User: What is the target, and where does the binder sit?

Reply: It is a bacterial Rieske (2Fe-2S) protein, or possibly one domain of it. The site combines a loop near the N-terminus with a strand and its flanking loops farther along the chain.

User: The binder is a nanobody, and both chains are numbered sequentially.

Target: MVNSQYQREFGTWIIRLQDGRFFAMESRCTHLGCTPSWMESQKKFKCPCHGSGYYITGLNFEGPAPRPMDRFKISIAEDGQLQVDKTIKYPGIPGRESNEVYPQSLLKA

Starting nanobody: QVQLVESGGGSVQAGGSLRLSCVASGDISSIISMGWFRQAPGKEREGVAALLVFSGTTYYADSVKGRFTVSLDNAKNTVYLQMNSLKPEDTALYYCAANTILRIGSDPFSNFNYWGQGTQVTVSA

Computed backbone of the complex, before any changes:
């Protein structure tokens, strides 16, 4: 499930995988920085500027994007709310799934 | 790491105007919001104005609405506070601040974790 509630105000998607784990992802195409849209029926992010496509994990699969979209550290704050620390970034690695490269980017809630 | 440097403080008569500037440097891309806070002698520090960097949405304390305007120049990484119709009650040390932590359910003046040194604003009657 892609939660877009925080994308419009903060440039960040909060995503819940089917196994219940969460991650936070920067809503910024890795080509030239446009904002991709989540296409729920097609289960993909699609960048309107040059046609880059990304899976729900942020892995790029089409178009000019050179690497997956970046993630941020997500955690549970002391008051029990989710928090995202944008100073701790997990940059997408070309050809690699960020779930595998950065298990620490995932939060089990 | 984010560094913040304020300028533009000074003395002015009631009814006057001042424009504060704050230049951000360092890890600029991590900044979610920037804001201005103030602290008068013997009082707790209070939020004055805040701006969400991504959306441009602004928030103001009730005591300054209609008189103060916060704005951002992305090209210069500079946030401004235009203060009009100043009152003696606006006398305070003004701080620029930045927030890099998105916390679900928090108010617009919470979670600021980087602070400038402050610039004094003095409004004489």
């Amino acid at each position: 499930m892609v939660n877009s509630q925080y994308q419009r105000e903060f440039g960040t998607w909060i995503i819940r995988l089917q196994d219940g784990r969460f991650f936070a992802m920067e809503s910024r195409c890795t080509h030239l920085g446009c904002t991709p849209s989540w296409m729920e029926s097609q289960k993909k992010f699609k960048c309107p500027c040059h046609g880059s496509g990304y899976y729900i994990t942020g892995l790029n699969f089409e178009g000019p994007a050179p690497r997956p979209m970046d993630r941020f550290k997500i955690s549970i704050a002391e008051d029990g709310q989710l928090q995202v620390d944008k100073t701790i970034k997990y940059p997408g690695i070309p050809g690699r799934e960020s779930n595998e490269v950065y298990p620490q980017s995932l939060l089990k809630a | 790491q984010v560094q913040l440097v304020e300028s533009g403080g000074g003395s002015v008569q009631a009814g006057g105007s001042l424009r504060l500037s704050c230049v951000a440097s360092g890890d600029i891309s991590s900044i979610i919001s920037m804001g201005w806070f103030r602290q008068a002698p013997g009082k707790e520090r209070e939020g004055v104005a805040a701006l969400l960097v991504f959306s441009g949405t602004t928030y103001y304390a009730d005591s300054v609405k209609g008189r103060f305007t916060v704005s951002l120049d992305n090209a210069k990484n500079t946030v401004y506070l235009q203060m009009n119709s100043l009152k003696p009650e606006d006398t305070a040390l003004y701080y620029c601040a930045a927030n890099t932590i998105l916390r679900i359910g928090s108010d617009p003046f919470s979670n600021f974790n980087y602070w400038g040194q402050g610039t004094q604003v003095t409004v004489s009657a």

How do they meet?

Reply: Structures and outcomes here are all in silico predictions, not measurements. Binder CDR3 residues Thr100, Leu102 and Ile104 form backbone hydrogen bonds with target Lys86, Val84 and Leu82, respectively. CDR2 rests on the target loop from Arg8 to Gly11, while CDR1 touches target Phe10, Lys86 and Thr87. Each design is compared with the reference, the best so far, beginning with this nanobody.

User: What does F54R in CDR2 do?

Reply: Predicted binding is essentially unchanged, so the reference stays. Binder Phe54 lies against target Arg8 through Gly11. Arginine keeps the contacts with Glu9, Phe10 and Gly11 and hydrogen-bonds to the Arg8 backbone. Binder Leu52 and Ser55 lose their packing on this loop, which may offset the gain.

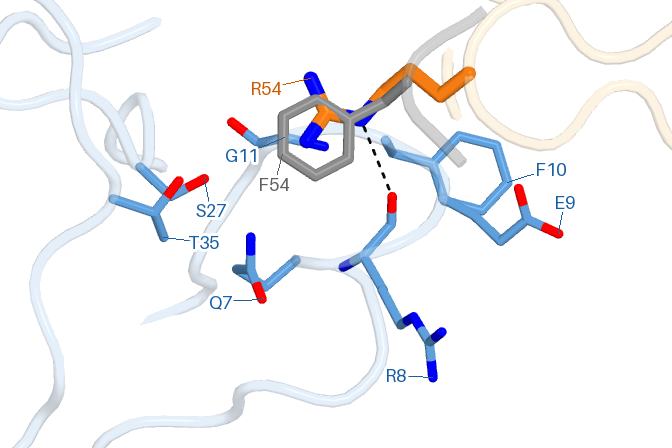
F54R beside target Arg8 to Gly11, with the old side chain gray, the new one orange and target residues blue. Dashes in these pictures mark polar contacts in a single prediction; the discussion ignores those that don't recur across predictions.

User: And S29D in CDR1?

Reply: The modelled interface holds level, and the mutation is not kept. Neither serine nor aspartate makes steady contact with the target here.

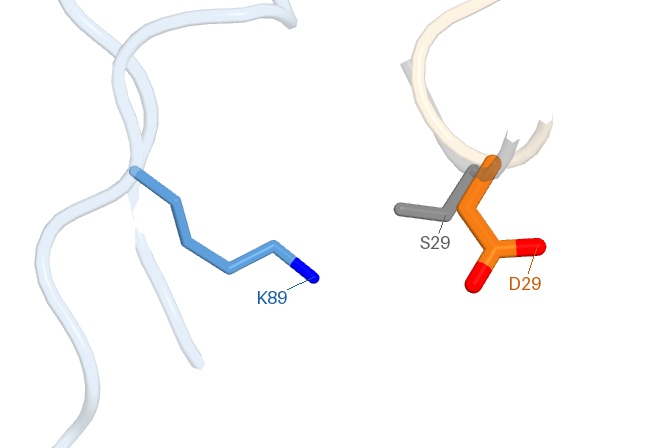
S29D with target Lys89.

User: What about F54Y, S55Y, R103Y and I104Y together?

Reply: This design underperforms badly in silico, with no reliable placement on the target. In the reference, binder Phe54 and Ser55 meet the target's Glu9 loop, Arg103 hydrogen-bonds to target Gln83, and Ile104 touches target Tyr6 and Leu82. The tyrosines may crowd these surfaces, but none can be singled out.

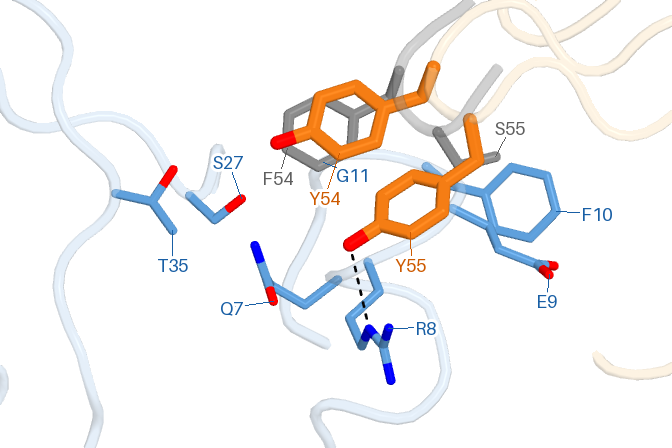
F54Y and S55Y near target Arg8 to Gly11.

User: How does S30Y with F54V, S55Y and I104L fare?

Reply: Predicted binding is greatly reduced, and the binding mode becomes uncertain. All the CDRs change at once, including binder Ser30 against target Lys86 and Thr87. The result therefore says little about a conservative swap like I104L.

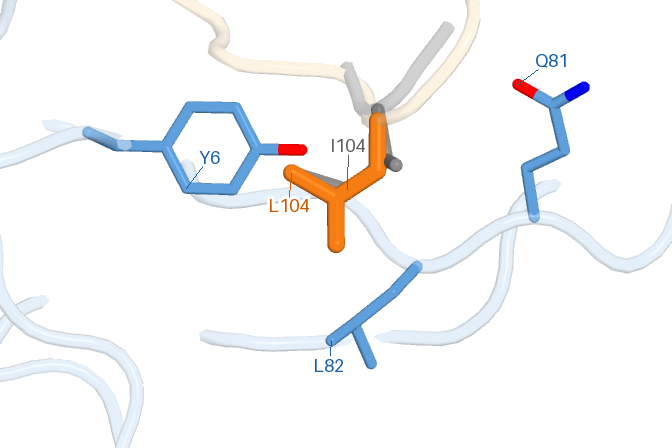
I104L with target Tyr6, Gln81 and Leu82.

User: What happens with F54P alone?

Reply: The modelled interface deteriorates sharply, leaving no dependable pose. Proline lacks phenylalanine's reach across target Arg8 to Gly11, and it also restricts the backbone, which could distort CDR2.

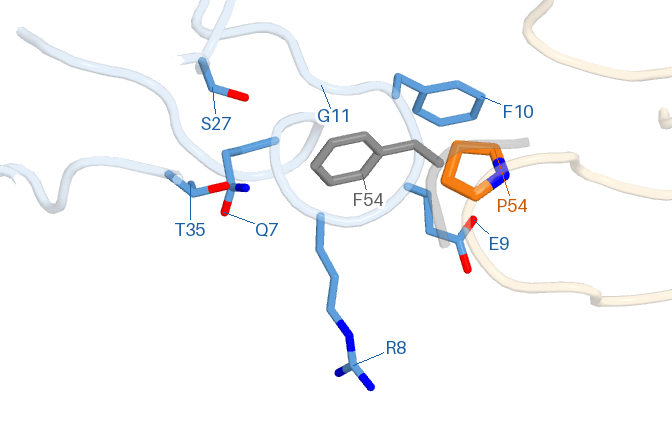
F54P beside target Arg8 to Gly11.

User: And S30Y alone?

Reply: It underperforms by a wide margin in silico, and the complex is no longer predicted with confidence. Binder Ser30 sits against target Lys86 and Thr87, where an aromatic ring probably lacks room. This mutation could by itself account for the earlier combination that contained it.

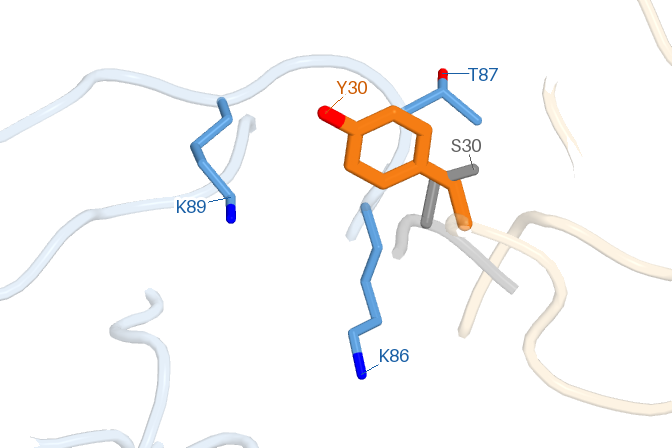
S30Y with target Lys86, Thr87 and Lys89.

User: What does R103L in CDR3 do?

Reply: Predicted binding is much reduced, with no trustworthy pose to inspect. Binder Arg103 rests on target Ala77 and Gln83 and hydrogen-bonds to the latter. Leucine is shorter and its side chain cannot hydrogen-bond, so it likely suits this partly polar surface poorly.

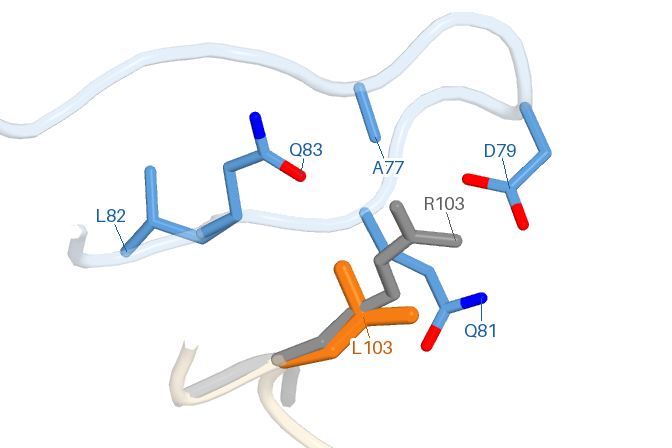
R103L with target Ala77, Asp79 and Gln83.

User: What if F54R is combined with S33A, S106A and P108V?

Reply: This design outperforms the reference in silico and replaces it. Binder Arg54 again hydrogen-bonds to the target's Arg8 backbone, while packing of binder Leu52 on target Phe10 and binder Ser55 on target Glu9 is lost. The other mutated positions have no steady target contact before or after. Since F54R alone is neutral, they presumably contribute, perhaps through loop shape, but their roles cannot be separated.

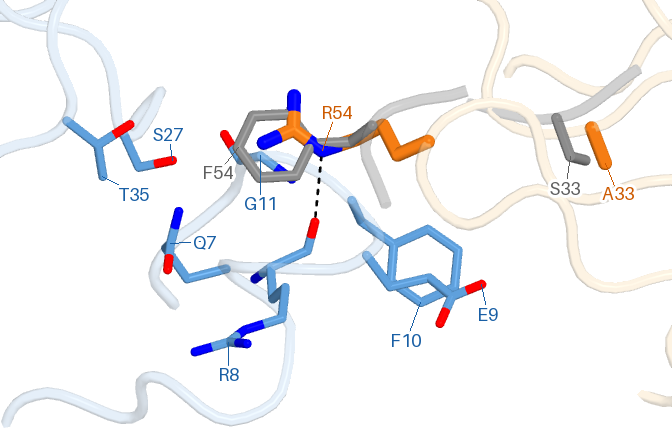
F54R and S33A, with target Arg8 to Gly11.

User: On that reference, what about T100M?

Reply: The modelled interface deteriorates severely, and the nanobody has no clear placement. Binder Thr100 pairs its backbone with target Lys86 and nestles against Thr87. Threonine is compact and its beta branching favors an extended backbone, so a long, flexible methionine may unsettle the pairing.

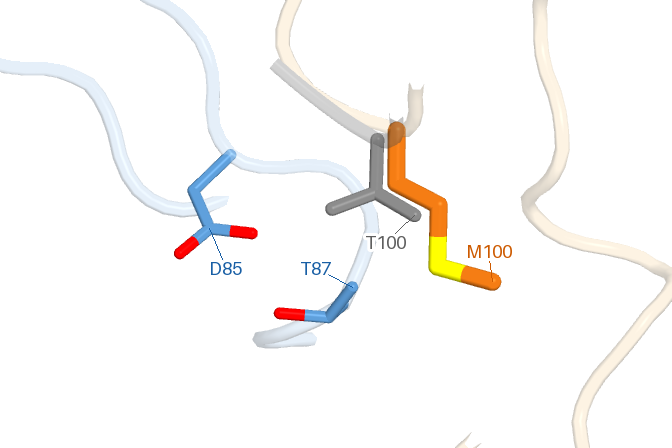
T100M with target Asp85 and Thr87.

User: And L102Q?

Reply: Predicted binding is reduced. Binder Leu102 fits among target Tyr6, Phe10 and Val84. Glutamine keeps the backbone bond to Val84 and adds a hydrogen bond to target Thr12, but loses Tyr6. The new bond apparently does not repay putting a polar amide in a largely hydrophobic pocket.

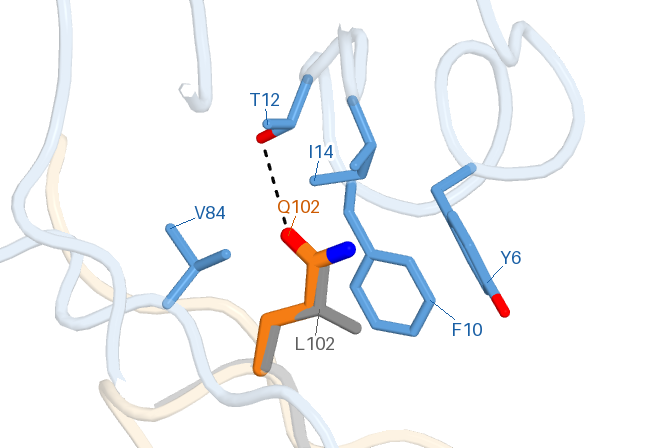
L102Q among target Tyr6, Phe10, Thr12 and Val84.

User: What comes of D27I, I32T, T100D and L102I?

Reply: The design heavily underperforms in silico and yields no credible pose. In the reference, binder Asp27 only grazes target Thr87, but Ile32 contacts target Phe10 and Lys86, and Thr100 and Leu102 pair with the target backbone. Weaker hydrophobic packing or repulsion between binder Asp100 and target Asp85 could contribute, though neither is isolated.

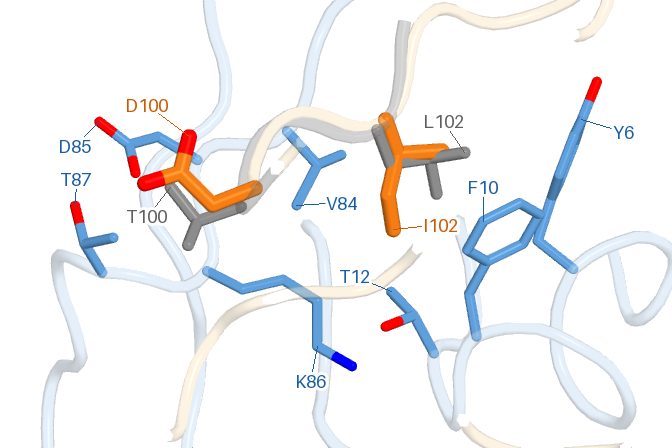
L102I and T100D with target Phe10, Val84, Asp85 and Lys86.

User: What does S55H in CDR2 do?

Reply: The modelled interface improves, making this the reference. Binder Ser55 hydrogen-bonds to target Glu9, whereas histidine lies against both Arg8 and Glu9 and bonds to the Arg8 backbone. Binder Thr57 now bonds to Glu9, and binder Leu52 regains target Phe10. A ring that can both pack and hydrogen-bond seems well matched to this polar loop.

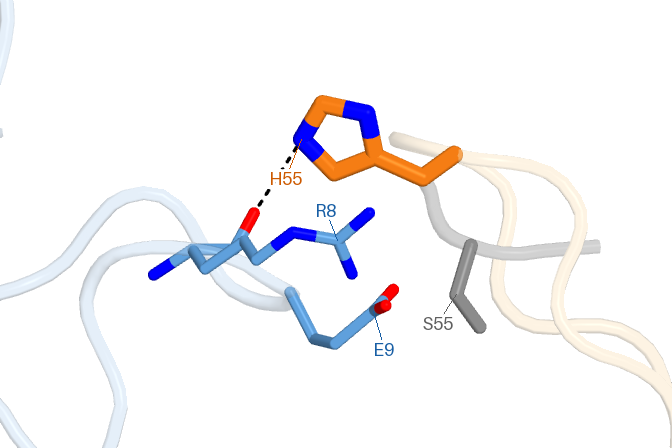
S55H with target Arg8 and Glu9.

User: How about S30G, L52T, R54H and I104Y?

Reply: Together they reduce predicted binding. Binder Gly30 only brushes target Lys86 and Thr87. Binder Thr52 bonds to target Glu9 but gives up Phe10, and binder Thr57 loses its Glu9 bond. Binder His54 bonds to the target backbone at Glu9 instead of Arg8 and leaves Gly11. Binder Tyr104 adds target Gln5 and Gln81, and other contacts appear nearby. The gains seem not to cover the losses, but no single mutation can be blamed.

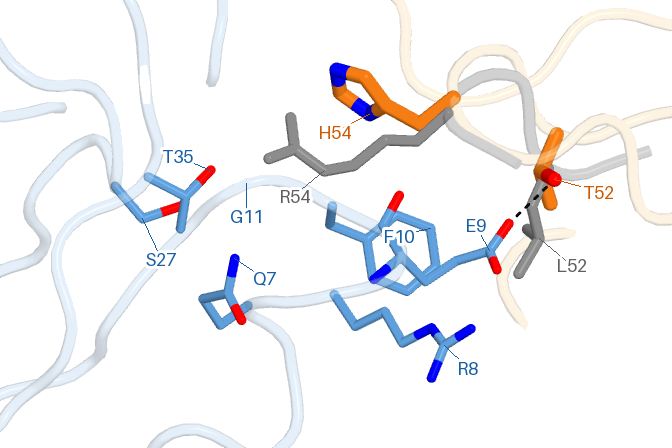
R54H and L52T beside target Arg8 to Gly11.

User: And V53T?

Reply: Predicted binding is improved, and this design becomes the reference. Neither valine nor threonine steadily touches the target, so contacts do not explain it. A similarly sized but more polar residue might help CDR2 hold its shape.

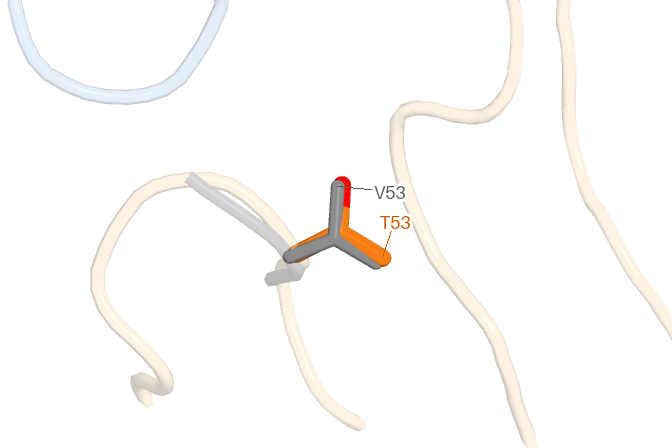
V53T, with no target residue close enough to draw.

User: What happens on going back with H55S?

Reply: The reversion underperforms in silico. Serine bonds to target Glu9 but gives up histidine's packing and its bond to the Arg8 backbone. Hydrogen bonds from binder Thr57 to target Glu9 and from binder Ser30 to the target's Lys86 backbone also disappear. This suggests that histidine supports contacts beyond its own.

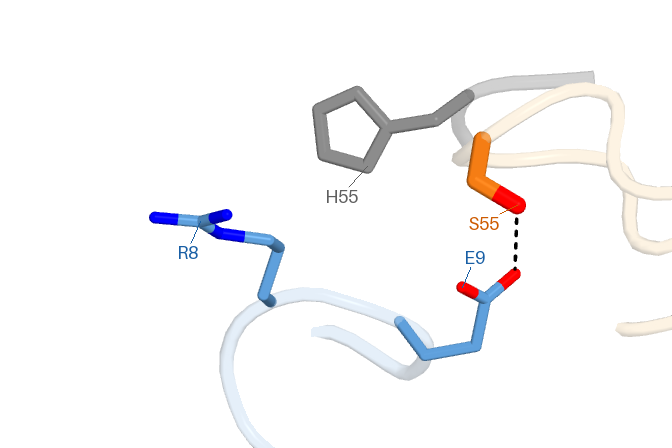
H55S with target Arg8 and Glu9.

User: What about R54E?

Reply: The modelled interface deteriorates. Binder Arg54 spans target Arg8 to Gly11, but glutamate touches only Glu9. It is shorter, cannot donate arginine's hydrogen bond and probably repels Glu9. Since neutral phenylalanine matches arginine in the starting design, coverage of the loop may matter more than positive charge.

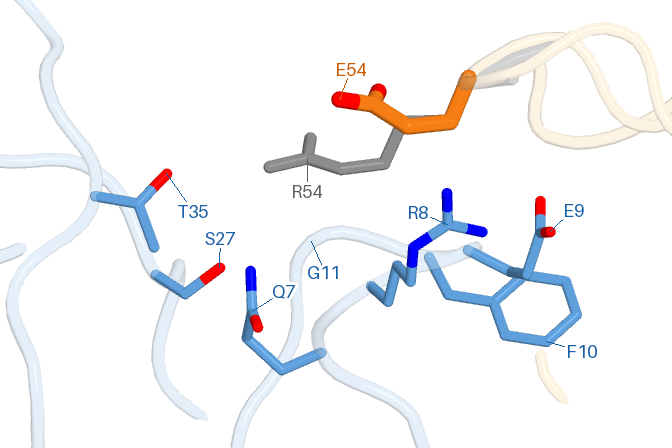
R54E beside target Arg8 to Gly11.

User: How do L52R, R54Y, I101N and L102S fare?

Reply: Predicted binding is drastically reduced, and the pose is unresolved. Polar residues replace binder Leu52 on target Glu9 and Phe10, Ile101 on target Gln83 and Asp85, and Leu102 in the pocket by target Tyr6 and Phe10. Lost hydrophobic packing is a plausible cause, though the effects, including that of R54Y, are entangled.

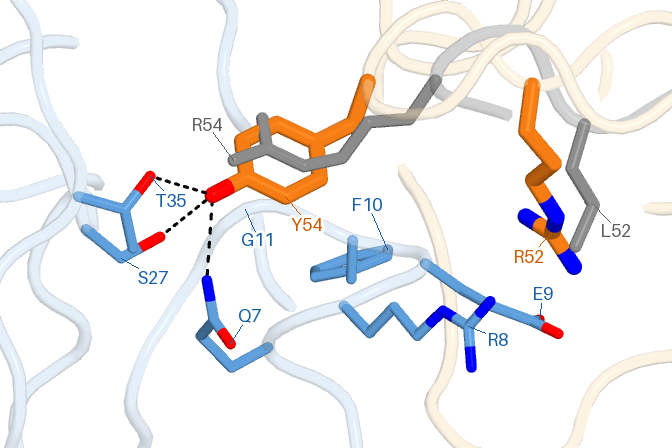
R54Y and L52R near target Arg8 to Gly11.

User: And S30A, I101L, R103L and I104F?

Reply: This design strongly underperforms in silico. Binder Ala30 cannot make serine's bond to the target's Lys86 backbone, and binder Leu101 loses target Gln83. Binder Leu103 loses target Ala77 and the salt bridge that Arg103 makes with target Asp79 in this reference. Binder Phe104 gains target Ile14, apparently too little to compensate. R103L is a likely contributor given its earlier result alone.

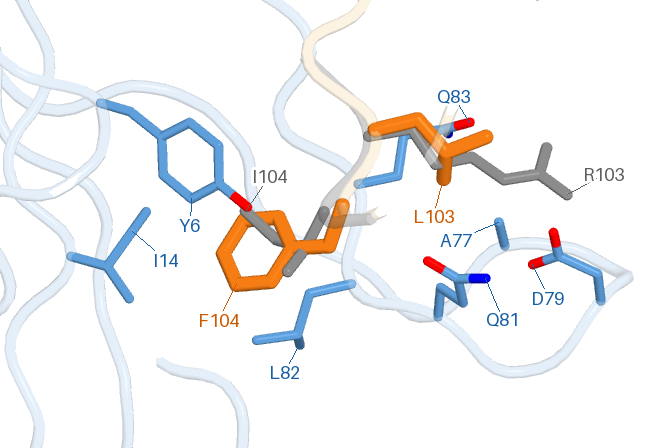
I104F and R103L with target Tyr6, Ile14, Asp79 and Gln83.

User: What does S29D do on this reference?

Reply: Predicted binding is about the same, and the reference stands. Position 29 still has no steady target contact. Binder Leu102 gains packing on target Val84 while binder Ser30 loses its bond to target Lys86, with no clear net effect.

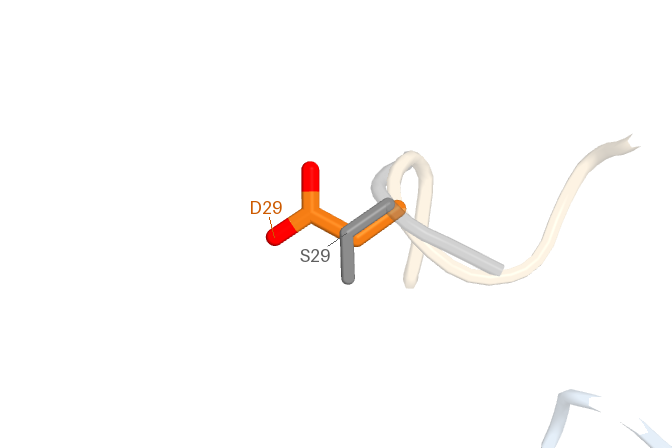
S29D, with no target residue close enough to draw.

User: Which design is best overall?

Reply: The one carrying S33A, V53T, F54R, S55H, S106A and P108V. It far outperforms the starting nanobody in silico, and its interface is predicted with confidence.

Final nanobody: QVQLVESGGGSVQAGGSLRLSCVASGDISSIIAMGWFRQAPGKEREGVAALLTRHGTTYYADSVKGRFTVSLDNAKNTVYLQMNSLKPEDTALYYCAANTILRIGADVFSNFNYWGQGTQVTVSA

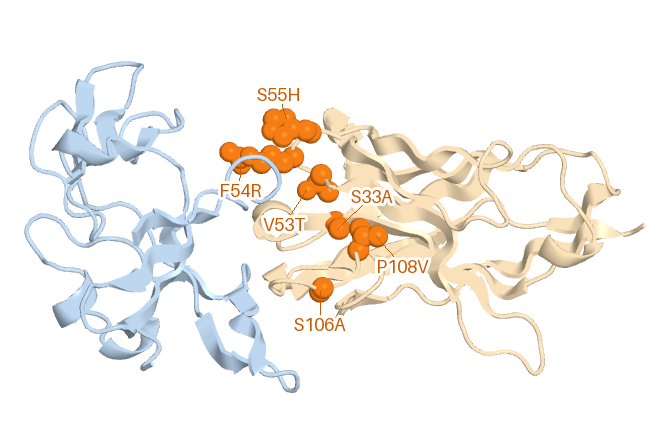
The final complex, with the target pale blue, the binder pale orange and side chains that differ from the start as orange spheres.

User: What does this target want from a binder?

Reply: The predictions favor a CDR3 that pairs its backbone with target Leu82, Val84 and Lys86. Along it, they favor compact threonine at binder position 100, hydrophobic leucine at 102 beside target Tyr6 and Phe10, and arginine at 103 reaching target Asp79. The isoleucines at binder 32, 101 and 104 and the leucine at 52 supply packing, though none is varied alone.

On the target loop from Arg8 to Gly11, they favor side chains that cover the surface and can bond to its backbone, with arginine or phenylalanine at binder 54 and histidine at 55. Small, polar serine suits binder 30 beside target Lys86. Residues away from the contact surface can matter too, as threonine at 53 shows.

The substitutions to avoid, by these predictions, are tyrosine at binder 30, proline or glutamate at 54, methionine at 100, glutamine at 102 and leucine at 103.